# Reviewing a nanobody against a YCII-like domain protein

A lone asparagine, set between an aspartate and a glutamate, marks this site on the YCII-like domain-containing protein of Clostridium acidurici. It belongs to a largely acidic helical stretch, beside a loop that carries a histidine.

Target sequence: MQIITIYIRIYADDKKLKGVKAMILYVTILETIDAEKDNEVLEEHIAFLNQKLEEGTLVAKGPFTDHTGGLMIYKANSIDEARKIIETDPAVRDNTRKISLLKEWKSTLEV

Starting nanobody (VHH): QVQLQESGGGLVQAGGSLRLSCAASGNTRSIGSMGWYRQAPGKEREFVAAITRDKYTYWADSVKGRFTISRDNAKNTVYLQMNSLKPEDTAVYYCASDGKKYWGQGTQVTVSS

Numbering runs sequentially along each chain and follows no antibody scheme. All structures and binding outcomes here come from a model, and none has been measured.

At the start, the binder's Ser33 hydrogen-bonds to that asparagine, Asn39. Framework residues Tyr37 and Phe47 meet target Glu36, while Lys100 pairs with Glu36 and Glu40. In CDR2, Tyr56 and Thr57 engage the target's His67 loop, and Tyr58 lies against the helical stretch. Each design makes one replacement in the reference, the best design so far, and is compared with it.

## 1. T52S

With T52S in CDR2, predicted binding is stronger, and this design becomes the reference. Threonine and serine both only graze target Leu42, but binder Ala50 now packs against target Asn39. Removing a methyl group may let the neighbouring surface settle closer.

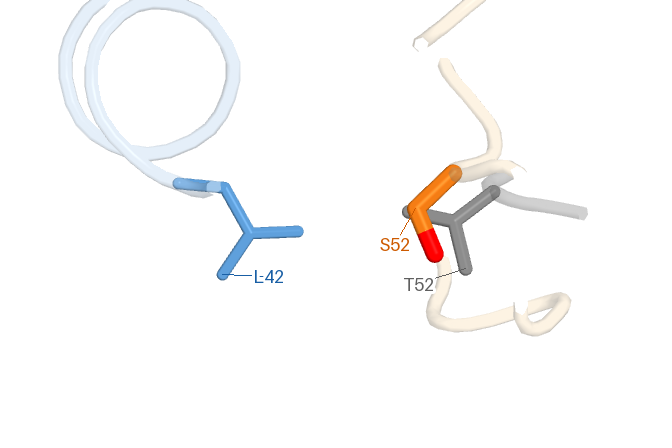
T52S beside target Leu42, with the old side chain gray, the new one orange and target residues blue. These views use one predicted model apiece and draw its polar contacts as dashes; the description keeps to bonds found in a majority of the models.

## 2. K100N

K100N in CDR3 sends computed binding sharply down. Lys100 forms salt bridges with target Glu36 and Glu40, whereas the asparagine design has no reliable placement. A shorter, neutral side chain probably lacks both the reach and the charge for this acidic pair.

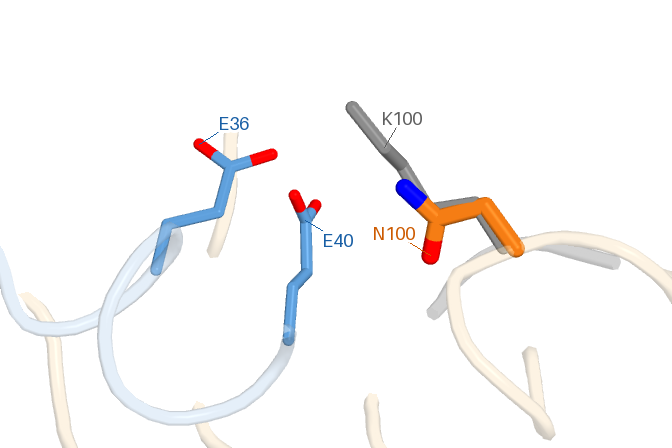
K100N overlaid on the reference pose, with target Glu36 and Glu40.

## 3. Y56W

The CDR2 replacement Y56W weakens predicted binding. Tyr56 rests on target Pro63 and His67 and hydrogen-bonds to the backbone of His67 and Gly69. Tryptophan keeps that packing and extends it to Leu42 and Gly69, but loses the hydrogen bonds. The extra surface apparently does not make up for them.

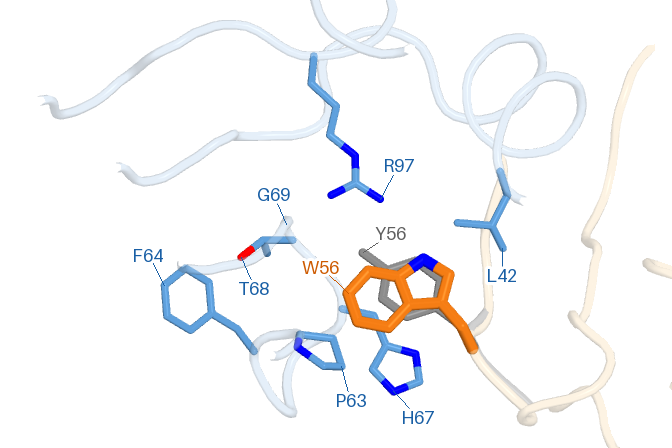
Y56W among target Leu42, Pro63, His67 and Gly69.

## 4. S33Y

Carrying S33Y in CDR1, the nanobody is far less likely to bind, by the model. Ser33 hydrogen-bonds to target Asn39, and with tyrosine no convincing complex emerges. The ring is plausibly too bulky for a spot where a small hydroxyl side chain already reaches the helix.

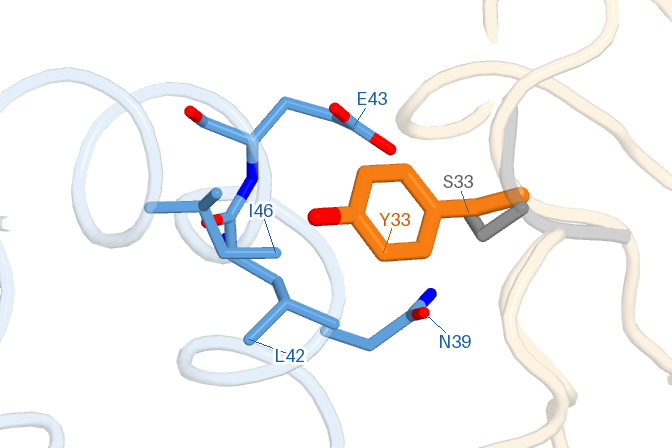
S33Y overlaid on the reference pose, near target Asn39, Leu42, Glu43 and Ile46.

## 5. K55F

Computed binding goes up with K55F in CDR2, so the reference now carries both T52S and K55F. Like the lysine before it, phenylalanine makes only marginal contact with target His67. The contacts do not explain the gain.

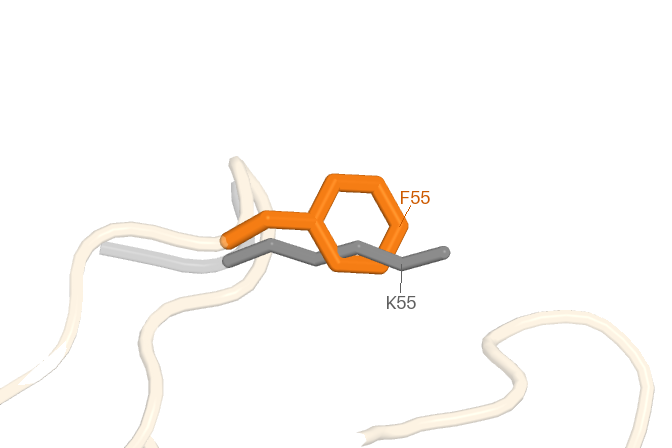
K55F, with no target residue close enough to be drawn.

## 6. Y58D

Y58D in CDR2 makes predicted binding much weaker. Tyr58 lies across target Ala35, Asp38, Asn39 and Leu42 and hydrogen-bonds to Asp38. The aspartate design cannot be placed with confidence, probably because it gives up that broad packing and brings a negative charge toward Asp38.

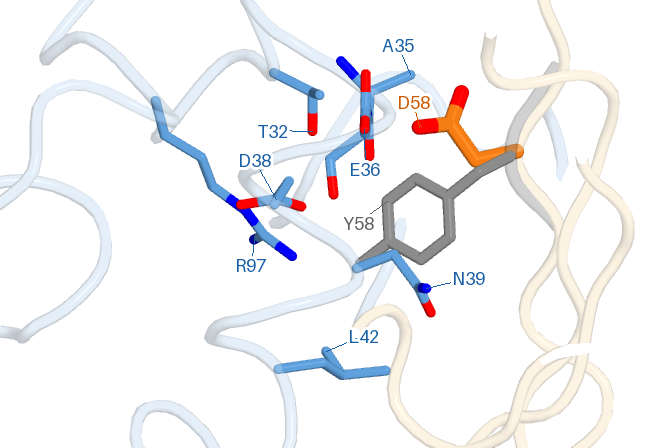
Y58D overlaid on the reference pose, with target Ala35, Asp38, Asn39 and Leu42.

## 7. Y58L

With Y58L, computed binding falls a long way. Leucine still touches target Asp38 and Asn39, but loses tyrosine's contacts with Ala35 and Leu42 and its hydrogen bond to Asp38.

The interface also shifts elsewhere. Binder Ser33 gains a backbone hydrogen bond to target Glu43, and binder Phe47 and Ser52 pack against Asn39 and Leu42, respectively. Meanwhile, binder Tyr56 loses its packing with His67 and its hydrogen bonds to the target loop. The ring at position 58 may therefore help seat the rest of CDR2.

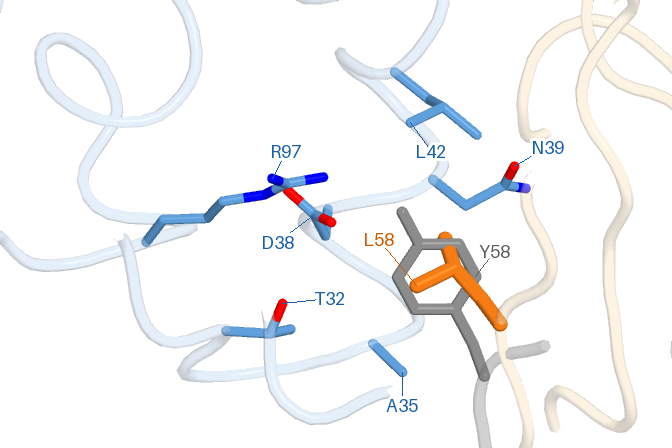
Y58L beside target Ala35, Asp38, Asn39 and Leu42.

## 8. Y58F

Y58F leaves predicted binding about the same, and the reference keeps tyrosine. Phenylalanine preserves the packing against target Ala35, Asp38, Asn39 and Leu42 without the hydrogen bond to Asp38. Set beside the leucine result, this suggests that the aromatic ring matters much more than its hydroxyl.

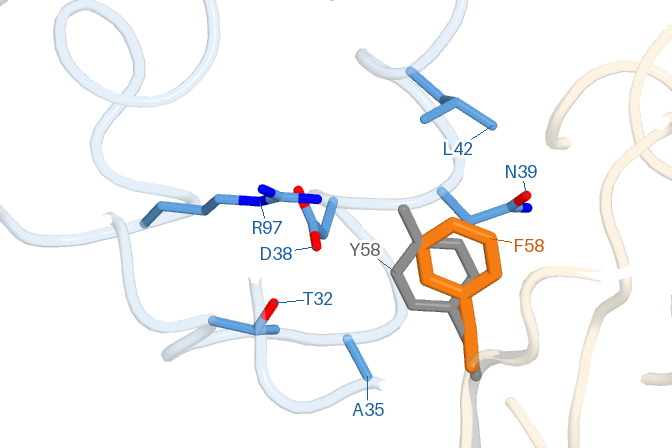
Y58F beside target Ala35, Asp38, Asn39 and Leu42.

## 9. S33T

By the model, S33T makes the nanobody much less likely to bind. Serine's hydrogen bond to target Asn39 is chemically possible for threonine too, yet no dependable pose is found. Even an added methyl group seems too much here, in keeping with the tyrosine result.

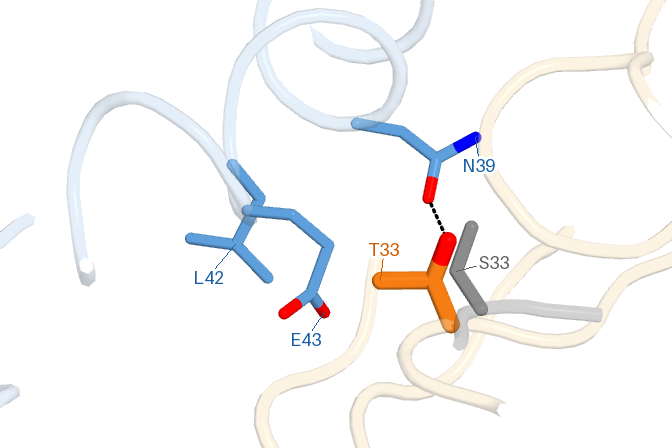
S33T near target Asn39, Leu42 and Glu43.

## 10. F55N

Predicted binding is weaker after F55N, so Phe55 stays. Both side chains merely brush target His67, and again the contacts offer no explanation. Phenylalanine fares better than either lysine or asparagine, perhaps through an effect on the CDR2 loop itself.

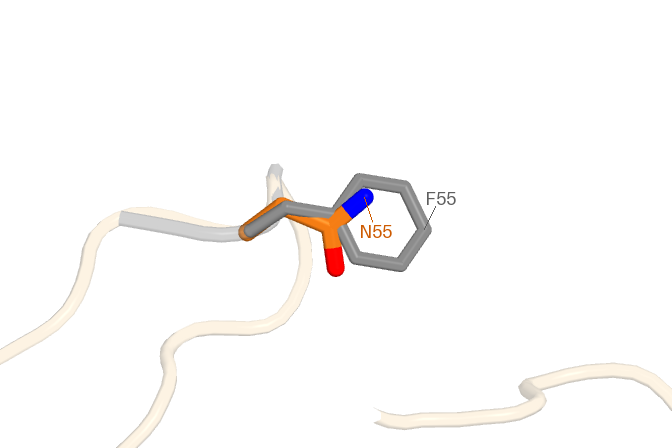
F55N, with no target residue near enough to be shown.

## 11. K100R

K100R lowers computed binding steeply. Lysine bridges target Glu36 and Glu40, despite lying near the like charge of target Lys37. Arginine retains only the salt bridge to Glu40. Positive charge alone appears insufficient, and lysine's compact tip may fit the glutamate pair better than a broad guanidinium group.

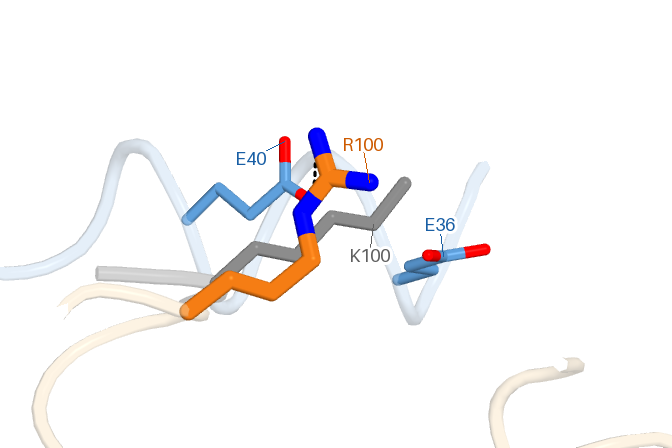
K100R with target Glu36 and Glu40.

## 12. Y58E

The Y58E design has far weaker predicted binding. In place of tyrosine's packing along the target helix and its hydrogen bond to Asp38, the model finds no trustworthy arrangement. Glutamate reaches further than aspartate, but presumably shares its drawbacks: no ring, and an acid facing an acid.

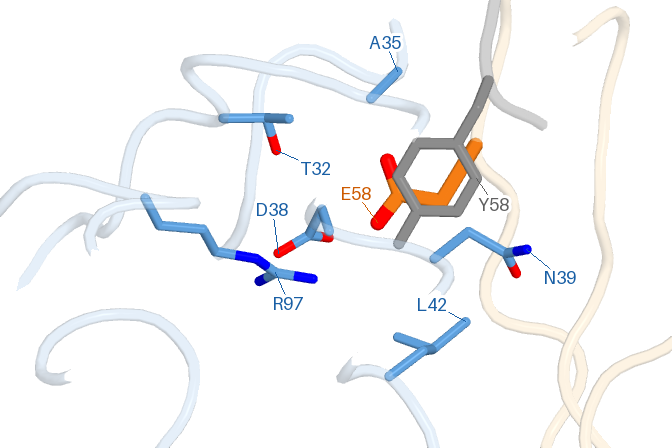
Y58E near target Ala35, Asp38, Asn39 and Leu42.

## 13. A50S

A50S in CDR2 brings a large drop in computed binding. Ala50 sits against target Asn39, while the serine design yields no well-defined complex. The added hydroxyl may crowd a close fit, or become buried without a suitable hydrogen-bond partner.

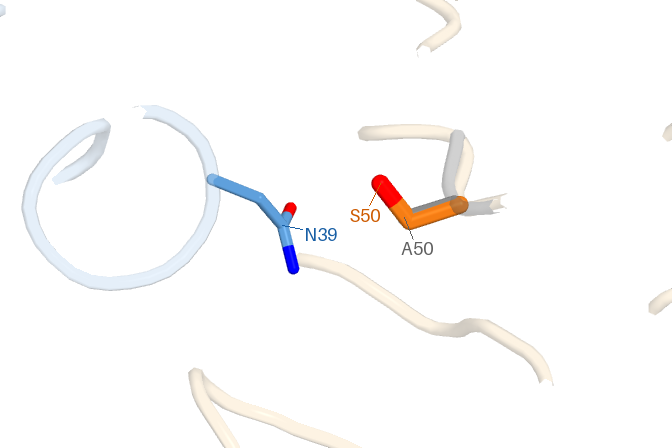
A50S overlaid on the reference pose, with target Asn39.

## 14. S33Y

S33Y, now made in the reference containing Phe55, again leaves the nanobody far less likely to bind, by the model. Where serine hydrogen-bonds to target Asn39, tyrosine once more gives no credible placement. The change at binder position 55 does not seem to relax the size limit here.

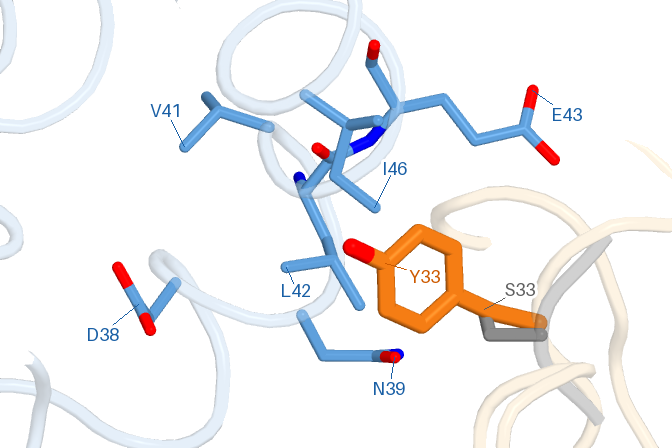
S33Y overlaid on the reference pose, among target Asp38, Asn39, Leu42 and Glu43.

## 15. G32D

With G32D in CDR1, predicted binding is much weaker. Gly32 has only a glancing contact with target Glu43, and the pose of the aspartate design is uncertain. Repulsion from Glu43 is a plausible cause, though the loop may also need glycine's small size or backbone freedom.

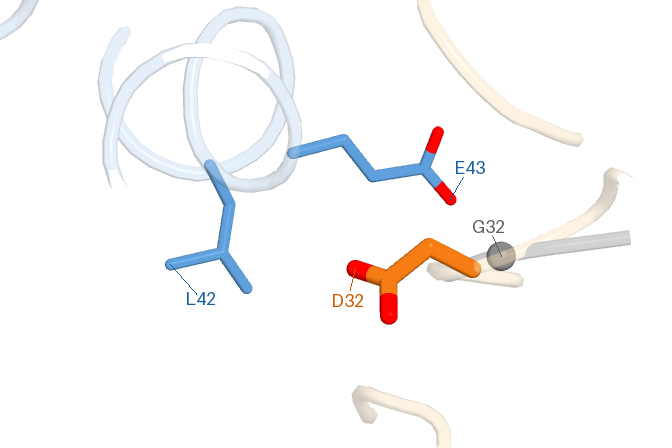
G32D overlaid on the reference pose, near target Leu42 and Glu43.

## 16. D98Q

Computed binding is essentially unchanged by D98Q in CDR3, which is not carried forward. Asp98 sits close to the like charge of target Glu43. Glutamine removes that mismatch, packs against Glu43 and hydrogen-bonds to the backbone of Asn39 and Glu40. These contacts look more favorable, so they leave the flat result unexplained.

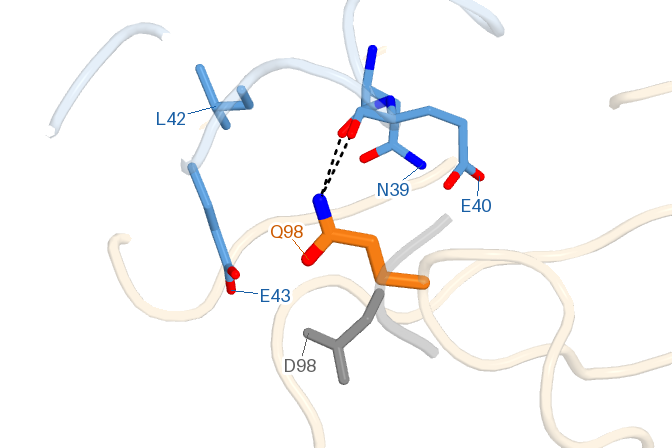
D98Q beside target Asn39, Glu40, Leu42 and Glu43.

## 17. Y58R

Y58R greatly weakens predicted binding. Tyrosine covers target Ala35, Asp38, Asn39 and Leu42, whereas arginine produces no reliable pose, even though it could in principle pair with Asp38. A complementary charge apparently cannot stand in for the aromatic ring.

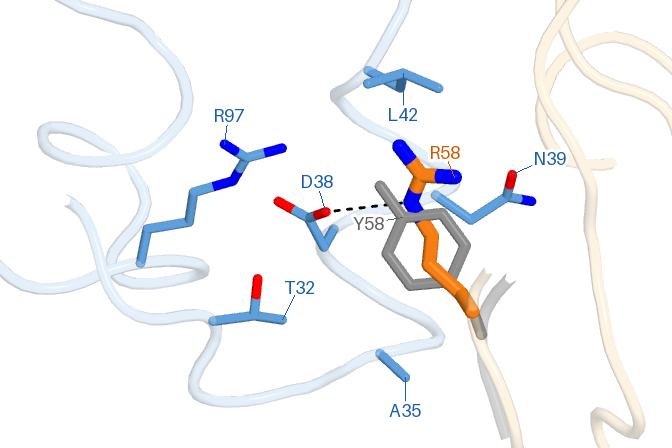
Y58R near target Ala35, Asp38, Asn39 and Leu42.

## The final design

The best design overall is design 5, which combines T52S and K55F.

Final sequence: QVQLQESGGGLVQAGGSLRLSCAASGNTRSIGSMGWYRQAPGKEREFVAAISRDFYTYWADSVKGRFTISRDNAKNTVYLQMNSLKPEDTAVYYCASDGKKYWGQGTQVTVSS

Its predicted binding is stronger than that of the starting nanobody, and its interface is modelled with moderate confidence. Most starting contacts persist, joined by binder Ala50 against Asn39. Binder Tyr37 still packs against Glu36 but no longer hydrogen-bonds to it. Like charges lie close together at binder Asp98 and target Glu43, and at binder Lys100 and target Lys37.

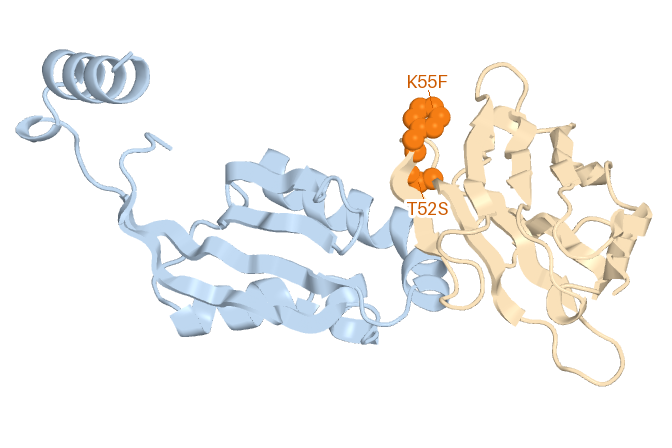
The whole final complex, with the target pale blue, the binder pale orange and the T52S and K55F side chains as orange spheres.

## What this target wants from a binder

The predictions favor small binder residues around target Asn39: serine at 33 for a hydrogen bond and alanine at 50 for close packing. They favor an aromatic ring at 58, either tyrosine or phenylalanine, against the helix, and lysine at 100 to reach both Glu36 and Glu40. At the His67 loop, they prefer Tyr56, with its hydrogen bonds to the target backbone, over tryptophan. Binder Tyr37, Phe47 and Thr57 also form part of the interface, but no replacement tests them.

At the margins, serine at 52 and phenylalanine at 55 improve computed binding with little direct contact, and position 98 accepts aspartate or glutamine about equally. The predictions argue against enlarging positions 33 or 50, placing leucine or a charged residue at 58, putting aspartate at 32, or exchanging Lys100, even for arginine.